Mutating a minibinder against ribosomal RNA small subunit methyltransferase E

The target is bacterial ribosomal RNA small subunit methyltransferase E.

Target sequence: MNLIILFESDYIEERKVRLTGRRFEHIISVHRASIGDRLRVGMLNGKIGEGYITQLNDNFLEMEISLTDNPPSPSNVQLILAMPRPKALKRIIQDVTTMGIKKIYIIKTWRVEKSFWSSPVLEEDNLFEHMILGLEQGKDTILPEIRIVKLFKPFVEDEIPVIIKNTRAIVGHPMSKKECPRDIEEPVTLAIGPEGGFIPYEIELLEKQGFESVSLGNRILRVETAIPFILGRFS

Starting binder sequence: QGGMTRDQLIFFSEVMRKYFLKYQKELMEEYGLSEEELKRTFMKGYLYVFRNGEKIRKITSEKEIEKMILKLFKEGFLKELAK

Here is the predicted structure of the unmutated complex.
């Protein structure tokens, strides 16, 4: 069963929350919960534990809360992602959040479609919604940090050296003859290009900073398929 | 570099919970807010503080965090109420 994420504003007393809206409706319809039932809950950017339903009516439910468990450890992978198609970004954010990714850089590269930057998917509320769904699925409470990067060259030259420090920096590039590595125990910085790929200049700049170019084999993978495939390969 | 550590995030979230409980009734009465309006505005303020995590990461006491959060949240909270 998915974790139920609690917000600070759900609290009505020190150890009691009241839920309405989507989470209330979900608990009633999917969990088919009643008074006295125990649910797995977690506070956003907080601990995980149990909620006991103490009151239930047509408008809300209340739970007594006990949060004692730490959230799962983060993935060792941080993601640098060229802005993909908006539908793909929606899925990618949920999937990588579920898989424990905590640092995501959405970057602008030459072959990113200009129209993608005007999509509502980039609005803070929409990104937040997708991250929450990802956390609920992954039984996690720690919100990833997403940063939108407007200028590729200054980012790679000025910030990347610090960002990738003490990580194995890997960039997906279909023309590379080096196969994507397996079973990586050290921290990883993974860079993924747009559907049309990085241009040669961009690959060269990343490689100059220490990125290894790797391919994912002979099949062409959509970005939203490539990311979970690569993350599974690293584990 | 950047945002808060995991321990700081957990501590921050506990401080925010205590802050909400402490000021909930005061904010509703002072601004004439419904429960849903308060929750929405509080969540917006929470995310504002979270995105500005660099400002918090150097502060280790609950009281100092509460003061900074109150200032940042009040600025954002008042802006949201002006809609």
């Amino acid at each position: 069963m998915n974790l139920i994420i609690l917000f600070e504003s759900d609290y009505i007393e020190e150890r009691k929350v009241r839920l309405t809206g989507r989470r209330f409706e979900h608990i009633i319809s999917v969990h088919r919960a009643s008074i006295g039932d125990r649910l797995r809950v977690g506070m956003l950017n907080g601990k995980i534990g149990e909620g006991y339903i103490t009151q239930l009516n047509d408008n809300f439910l209340e739970m007594e809360i006990s949060l004692t468990d730490n959230p799962p450890s983060p993935s060792n992978v941080q993601l640098i992602l060229a802005m993909p198609r908006p539908k793909a970004l929606k899925r990618i954010i949920q999937d990588v959040t579920t898989m424990g990714i905590k640092k995501i850089y959405i970057i602008k590269t030459w072959r990113v479609e200009k129209s993608f930057w005007s999509s509502p998917v980039l609005e803070e509320d929409n990104l937040f919604e997708h991250m929450i769904l990802g956390l609920e699925q992954g039984k996690d409470t720690i919100l990833p940090e997403i940063r939108i990067v407007k200028l590729f060259k200054p980012f790679v030259e000025d910030e990347i050296p610090v960002i990738i420090k003490n990580t194995r920096a890997i960039v997906g590039h279909p023309m590379s003859k080096k196969e994507c590595p397996r079973d990586i125990e050290e921290p990883v910085t993974l860079a993924i290009g747009p559907e049309g790929g990085f241009i040669p200049y961009e690959i060269e700049l990343l490689e100059k900073q220490g990125f290894e170019s790797v391919s994912l084999g002979n099949r062409i993978l959509r970005v939203e398929t490539a990311i979970p495939f690569i993350l599974g390969r690293f584990s | 570099q950047g945002g808060m550590t995991r321990d700081q995030l957990i501590f921050f979230s506990e401080v925010m919970r205590k802050y909400f409980l402490k000021y909930q009734k005061e904010l509703m009465e002072e601004y004439g807010l419904s429960e849903e309006e308060l929750k929405r505005t509080f969540m917006k303020g929470y995310l504002y503080v979270f995105r500005n995590g660099e400002k918090i990461r150097k502060i280790t006491s609950e009281k100092e965090i509460e003061k900074m959060i109150l200032k940042l949240f009040k600025e954002g909270f008042l802006k949201e109420l002006a809609k």

Every binding outcome here is computed from a predicted structure, and neither the structures nor the outcomes are measured.

1. Q: In the starting design, the initial baseline, binder K44 only grazes target D125. Is the K44->W variant predicted to bind more strongly? A: No, more weakly, so the baseline stays. W44 finds no lasting partner, though binder K83 gains a salt bridge to D125. Lysine probably suits this acidic spot better than a bulky ring.

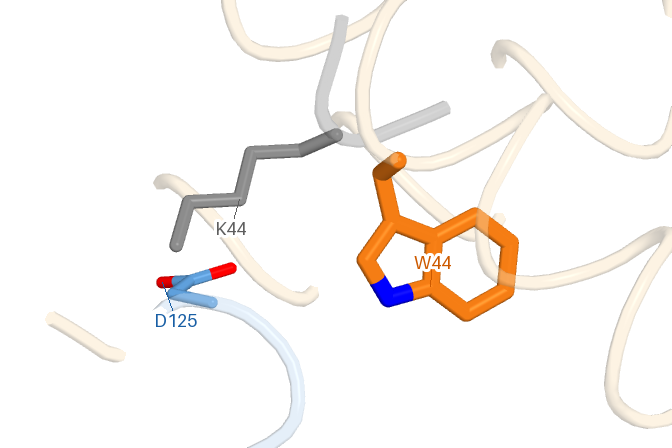
K44->W near target D125, with the old side chain gray, the new one orange and the target blue. Throughout, dashed lines are the polar contacts of just the one model drawn; a bond that most other predictions lack is treated as absent in the text.

2. Q: Binder Y46 rests against target E8 and hydrogen-bonds to N45. Does Y46->D reduce predicted binding? A: Yes, sharply. No reliable binding pose emerges. Aspartate likely forfeits the ring's packing while repelling E8.

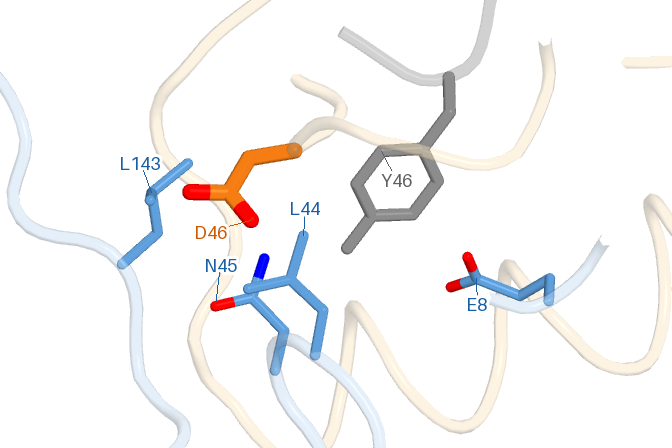
Y46->D overlaid on the baseline pose, with target E8, L44, N45 and L143.

3. Q: Binder R6 contacts target P72 and P74, L21 covers Y11 through E13, Y46 meets E8 and N45, and R51 pairs with E124. How does the combination R6->F, L21->H, Y46->R and R51->Y classify for predicted affinity? A: Strongly affinity-reducing. The binder's placement becomes uncertain, and no single mutation can be blamed.

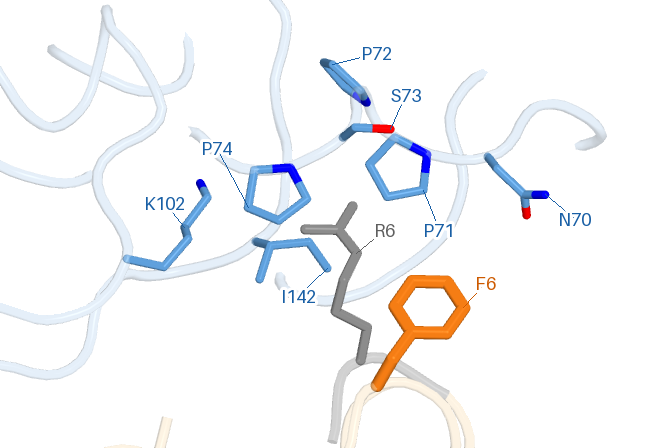
R6->F overlaid on the baseline pose, near target P72, P74 and I142.

4. Q: Binder M4 has no stable partner, while R6 touches target P72 and P74, F20 touches S9, and L47 touches F128. Do M4->Y, R6->W, F20->V and L47->F make a stronger predicted binder? A: No, a far weaker one. It has no dependable pose, perhaps because the resized side chains fit poorly.

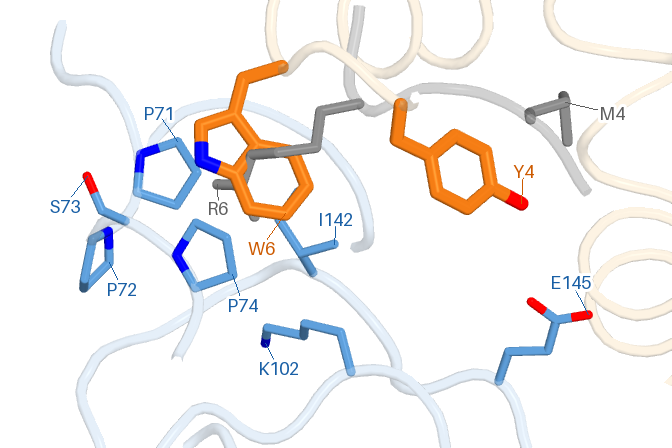
R6->W and M4->Y near target P72, P74, I142 and E145.

5. Q: Binder S13 hydrogen-bonds to the target backbone at L44 and N45. Does S13->I reduce modelled binding? A: Yes, greatly. The complex cannot be modelled with confidence. Isoleucine lacks the hydroxyl and probably crowds a site suited to a small polar residue.

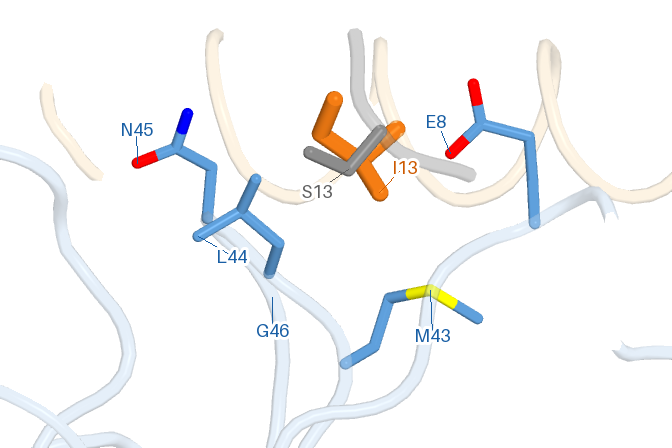
S13->I beside target L44, N45 and G46.

6. Q: Binder R17 lies against target E8, Y11 and M43, and engages both the charge and backbone of E14. Which category of predicted affinity change fits R17->I? A: Affinity-reducing, by a wide margin. The pose is unreliable, plausibly because isoleucine has neither arginine's reach nor its charge.

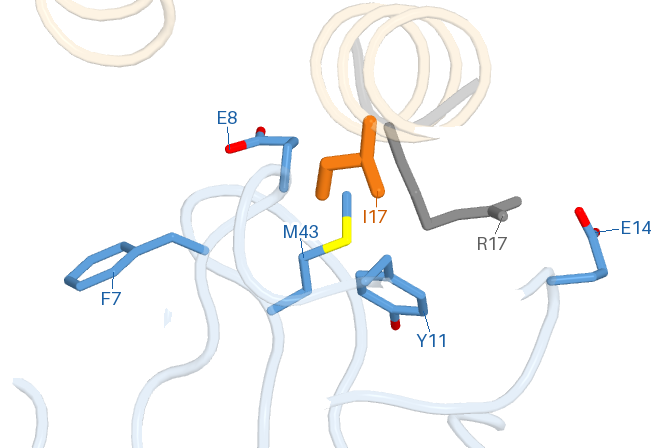
R17->I overlaid on the baseline pose, with target E8, Y11, E14 and M43.

7. Q: Binder M4 and E35 lack steady contacts, Q24 brushes target Y11, and Y46 meets E8 and N45. Is a variant with M4->R, Q24->N, E35->Q and Y46->R expected to bind better? A: No, much worse. It docks without confidence. Losing Y46 is the likeliest cause, though it is not isolated here.

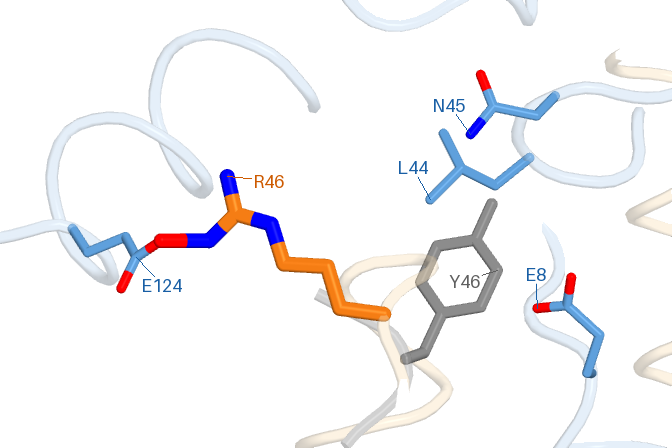
Y46->R with target E8, L44, N45 and E124.

8. Q: Binder I10, K39, L47 and F50 touch target G46, S9, F128 and L143, respectively. Do I10->S, K39->S, L47->F and F50->Q reduce predicted binding? A: Yes, severely. No trustworthy pose remains, possibly because polar residues at binder positions 10 and 50 give up hydrophobic packing.

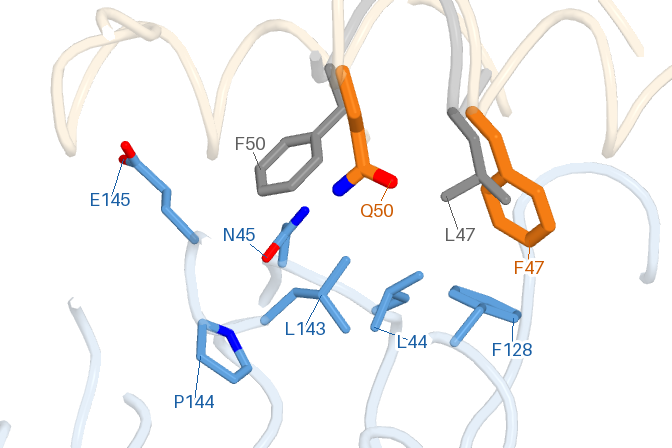
L47->F and F50->Q overlaid on the baseline pose, near target F128 and L143.

9. Q: Binder I10 touches target G46, R17 reaches E8, Y11, E14 and M43, Y46 meets E8 and N45, and E35 has no steady partner. How do I10->Q, R17->Y, E35->G and Y46->Q classify together? A: Strongly affinity-reducing in the prediction. The pose is uncertain, consistent with the single replacements of R17 and Y46.

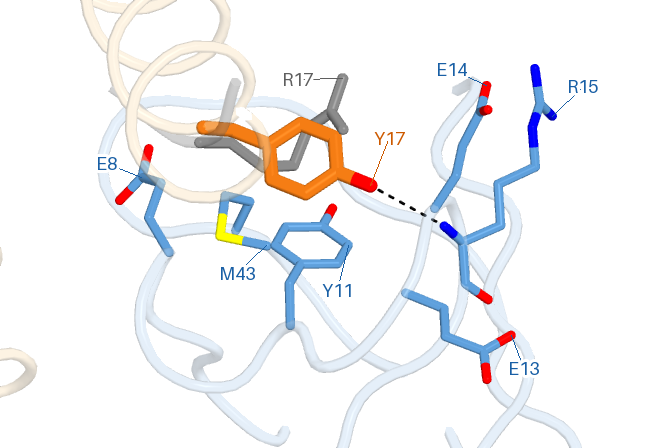
R17->Y among target E8, Y11, E14 and M43.

10. Q: Binder M4 and E36 make no lasting contact, while L47 meets target F128 and R51 pairs with E124. Do M4->Q, E36->P, L47->F and R51->H give a stronger modelled binder? A: No, a much weaker one. Its placement is unresolved. Proline may disturb helix 2, and histidine probably cannot keep the salt bridge.

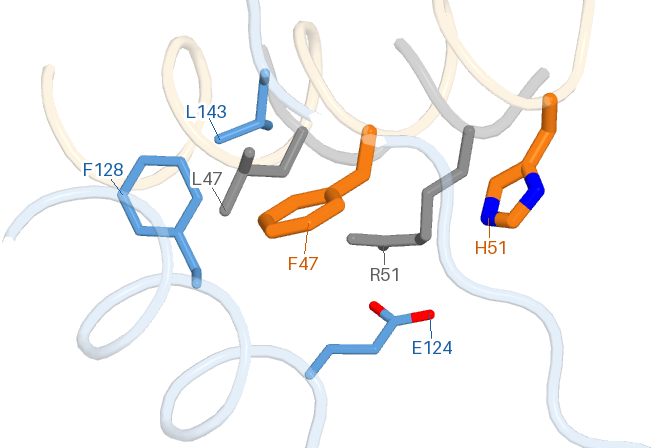
L47->F and R51->H with target E124, F128 and L143.

11. Q: Binder R6 contacts target P72 and P74, F50 rests on L143, and Y23 and K71 lack steady partners. Do R6->Q, Y23->H, F50->H and K71->E reduce predicted binding? A: No, they increase it, and all four enter the baseline. Q6 keeps arginine's contacts and adds target I142. H50 still lies against L143 and now hydrogen-bonds to its backbone. Elsewhere, binder Y46 switches its hydrogen bond from target N45 to E8. A ring that both packs and hydrogen-bonds may help at position 50, but the mutations cannot be credited separately.

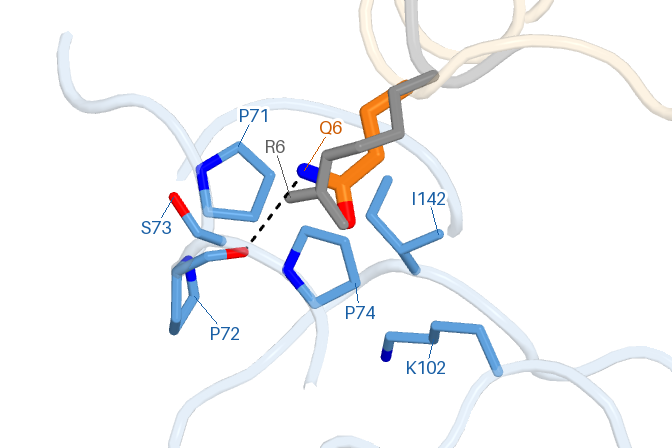
R6->Q with target P72, P74 and I142.

12. Q: Binder Q6 touches target P72, P74 and I142; L9 touches N45; R17 meets E8, Y11, E14 and M43; and Y46 meets E8, L44 and N45. What is the predicted affinity category for Q6->E, L9->M, R17->F and Y46->P? A: Strongly affinity-reducing. No convincing complex emerges. Removing R17 and Y46 again is a likely cause, and proline may also distort helix 2.

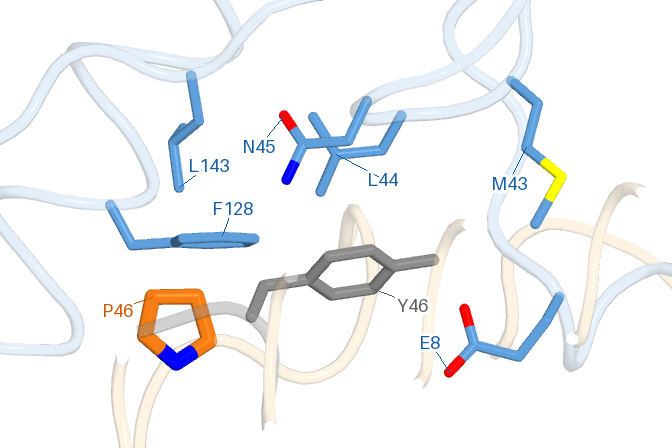
Y46->P overlaid on the baseline pose, near target E8, L44 and N45.

13. Q: Binder S34 sits in a loop, with no stable target contact. Is the S34->D variant a stronger predicted binder? A: Yes, far stronger, and it becomes the baseline. D34 has no target partner either. Elsewhere, the binder backbone gains hydrogen bonds from G3 to target E145 and from I10 to the N45 backbone, and L9 reaches I142. Some contacts go, including binder Y46's hydrogen bond to target E8. Aspartate might stabilise the start of helix 2, but no direct contact explains the gain.

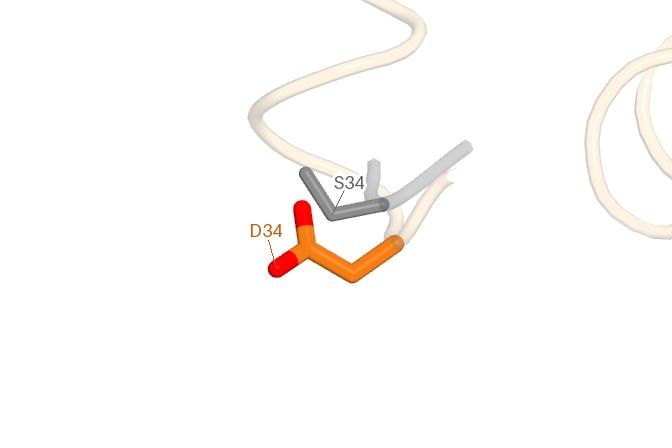
S34->D, with no target residue near enough to draw.

14. Q: Binder L9 touches target N45 and I142; I10 meets N45 through K47 and P71; F20 covers E8 and S9; and L47 meets E124 and F128. Do L9->K, I10->N, F20->A and L47->F reduce computed binding? A: Yes, greatly. K9 gains a salt bridge to target E145 and F47 adds L143, but N10 only skims the surface and A20 loses S9. The lost packing probably outweighs the additions.

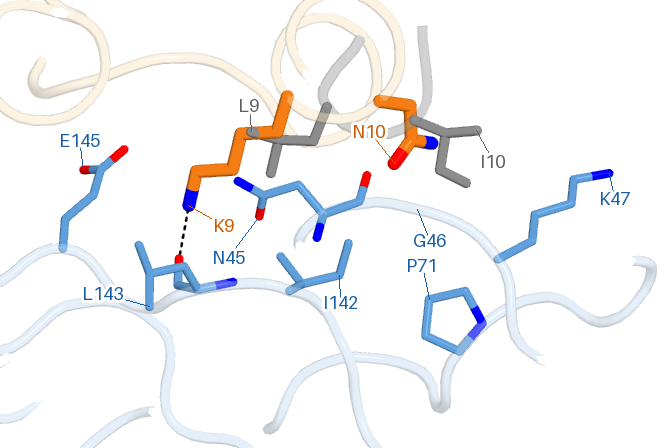
L9->K and I10->N near target N45, G46, I142 and E145.

15. Q: Binder K39 touches target S9, F42 touches E8, K44 pairs with E124 and D125, and L47 meets E124 and F128. How do K39->R, F42->L, K44->M and L47->F classify for predicted affinity? A: Strongly affinity-reducing. R39 approaches the like-charged target R23, L42 hardly reaches E8, and M44 loses the salt bridges, although F47 adds M131. Poorer charge matching may contribute.

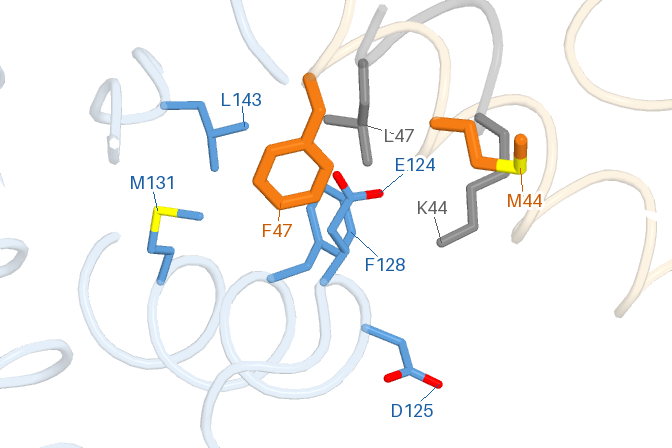
L47->F and K44->M near target E124, D125, F128 and M131.

16. Q: Binder G3 hydrogen-bonds through its backbone to target E145, I10 meets N45 through K47 and P71, F20 covers E8 and S9, and F42 touches E8. Do G3->A, I10->D, F20->R and F42->M make a stronger predicted binder? A: No, a far weaker one. D10 and R20 form salt bridges with target K47 and E8, respectively, but A3 disengages and M42 only grazes E8. Exposed charge pairs seem a poor substitute for hydrophobic packing.

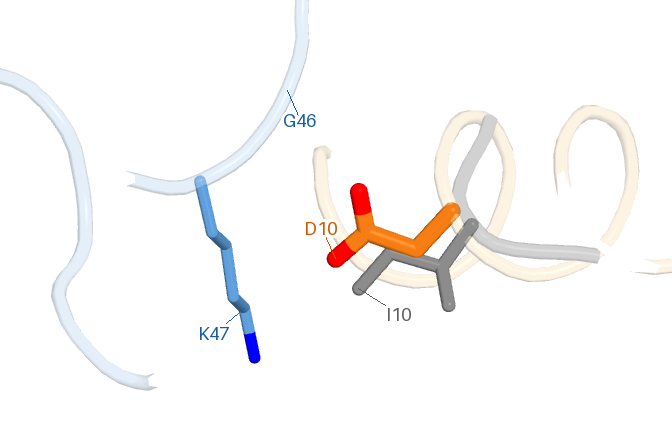
I10->D with target G46 and K47, the old binder overlaid on the new pose.

17. Q: Binder Q1 touches target V162, F42 touches E8, and M43 meets F7 and F128. Binder Y46 rests on target E8 and L44, hydrogen-bonding to N45 and the L44 backbone. Do Q1->N, F42->V, M43->L and Y46->F reduce modelled binding? A: Yes, sharply. N1 disengages, V42 retains target E8, L43 loses F7, and F46 keeps only E8. The missing tyrosine hydroxyl is a plausible cause, though not tested alone.

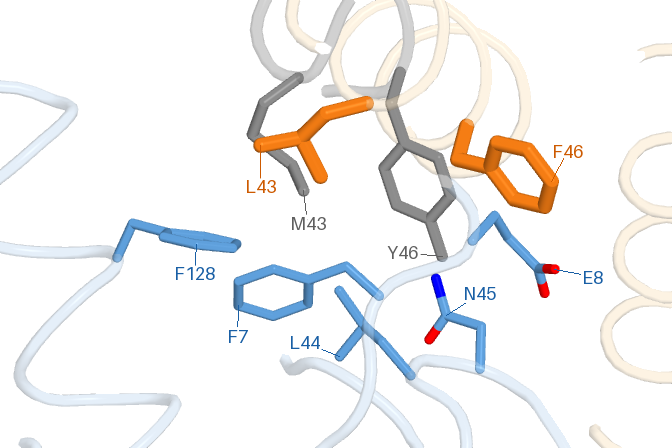
Y46->F and M43->L with target F7, E8, L44, N45 and F128.

18. Q: Binder Q24, in helix 1, has no steady target contact in this baseline. Which predicted affinity category fits Q24->R? A: Affinity-reducing, by a large margin. R24 hydrogen-bonds to the backbone of target Y11, but binder G3 loses target E145 and L9 loses I142. The new bond may shift the helix at the expense of its other end.

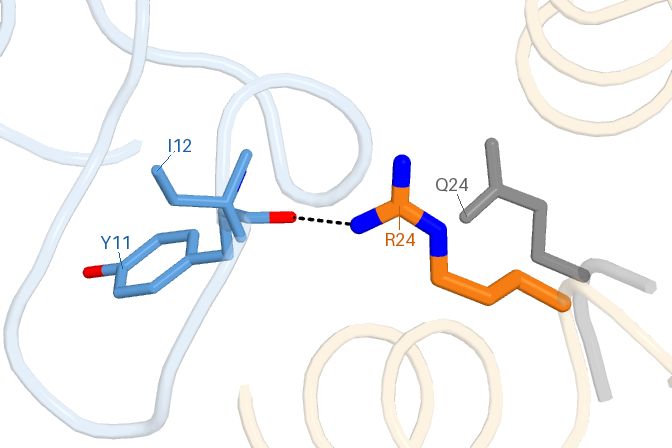
Q24->R beside target Y11 and I12.

The best design is variant 13, which carries R6->Q, Y23->H, S34->D, F50->H and K71->E. Its interface is modelled confidently, and its predicted binding is far stronger than the starting design's.

Final binder sequence: QGGMTQDQLIFFSEVMRKYFLKHQKELMEEYGLDEEELKRTFMKGYLYVHRNGEKIRKITSEKEIEKMILELFKEGFLKELAK

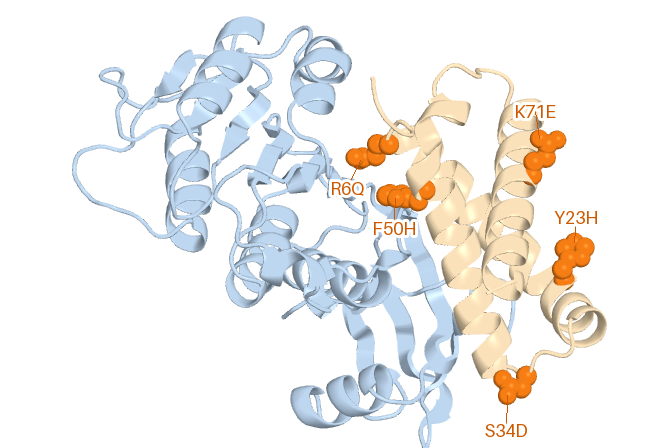
The final complex, with the target pale blue, the binder pale orange and side chains changed from the start as orange spheres.

The predictions favor a binder with a small hydrogen-bonding S13 against the target's L44 backbone, a long cationic R17 reaching target E14, and an aromatic Y46, probably with its hydroxyl, beside target E8, L44 and N45. Single mutations support these positions, as well as aspartate at binder loop position 34. Less directly, the predictions favor hydrophobic binder residues at 9, 10, 20, 42, 43 and 47, polar Q6 and H50 near target I142 and L143, and positive K44 and R51 facing the acidic patch at target E124 and D125.

They disfavor trading packing for new charge pairs, tryptophan at binder position 44 and arginine at 24. Every variant containing L47->F or a new proline in helix 2 also fares poorly, although neither change is tested alone.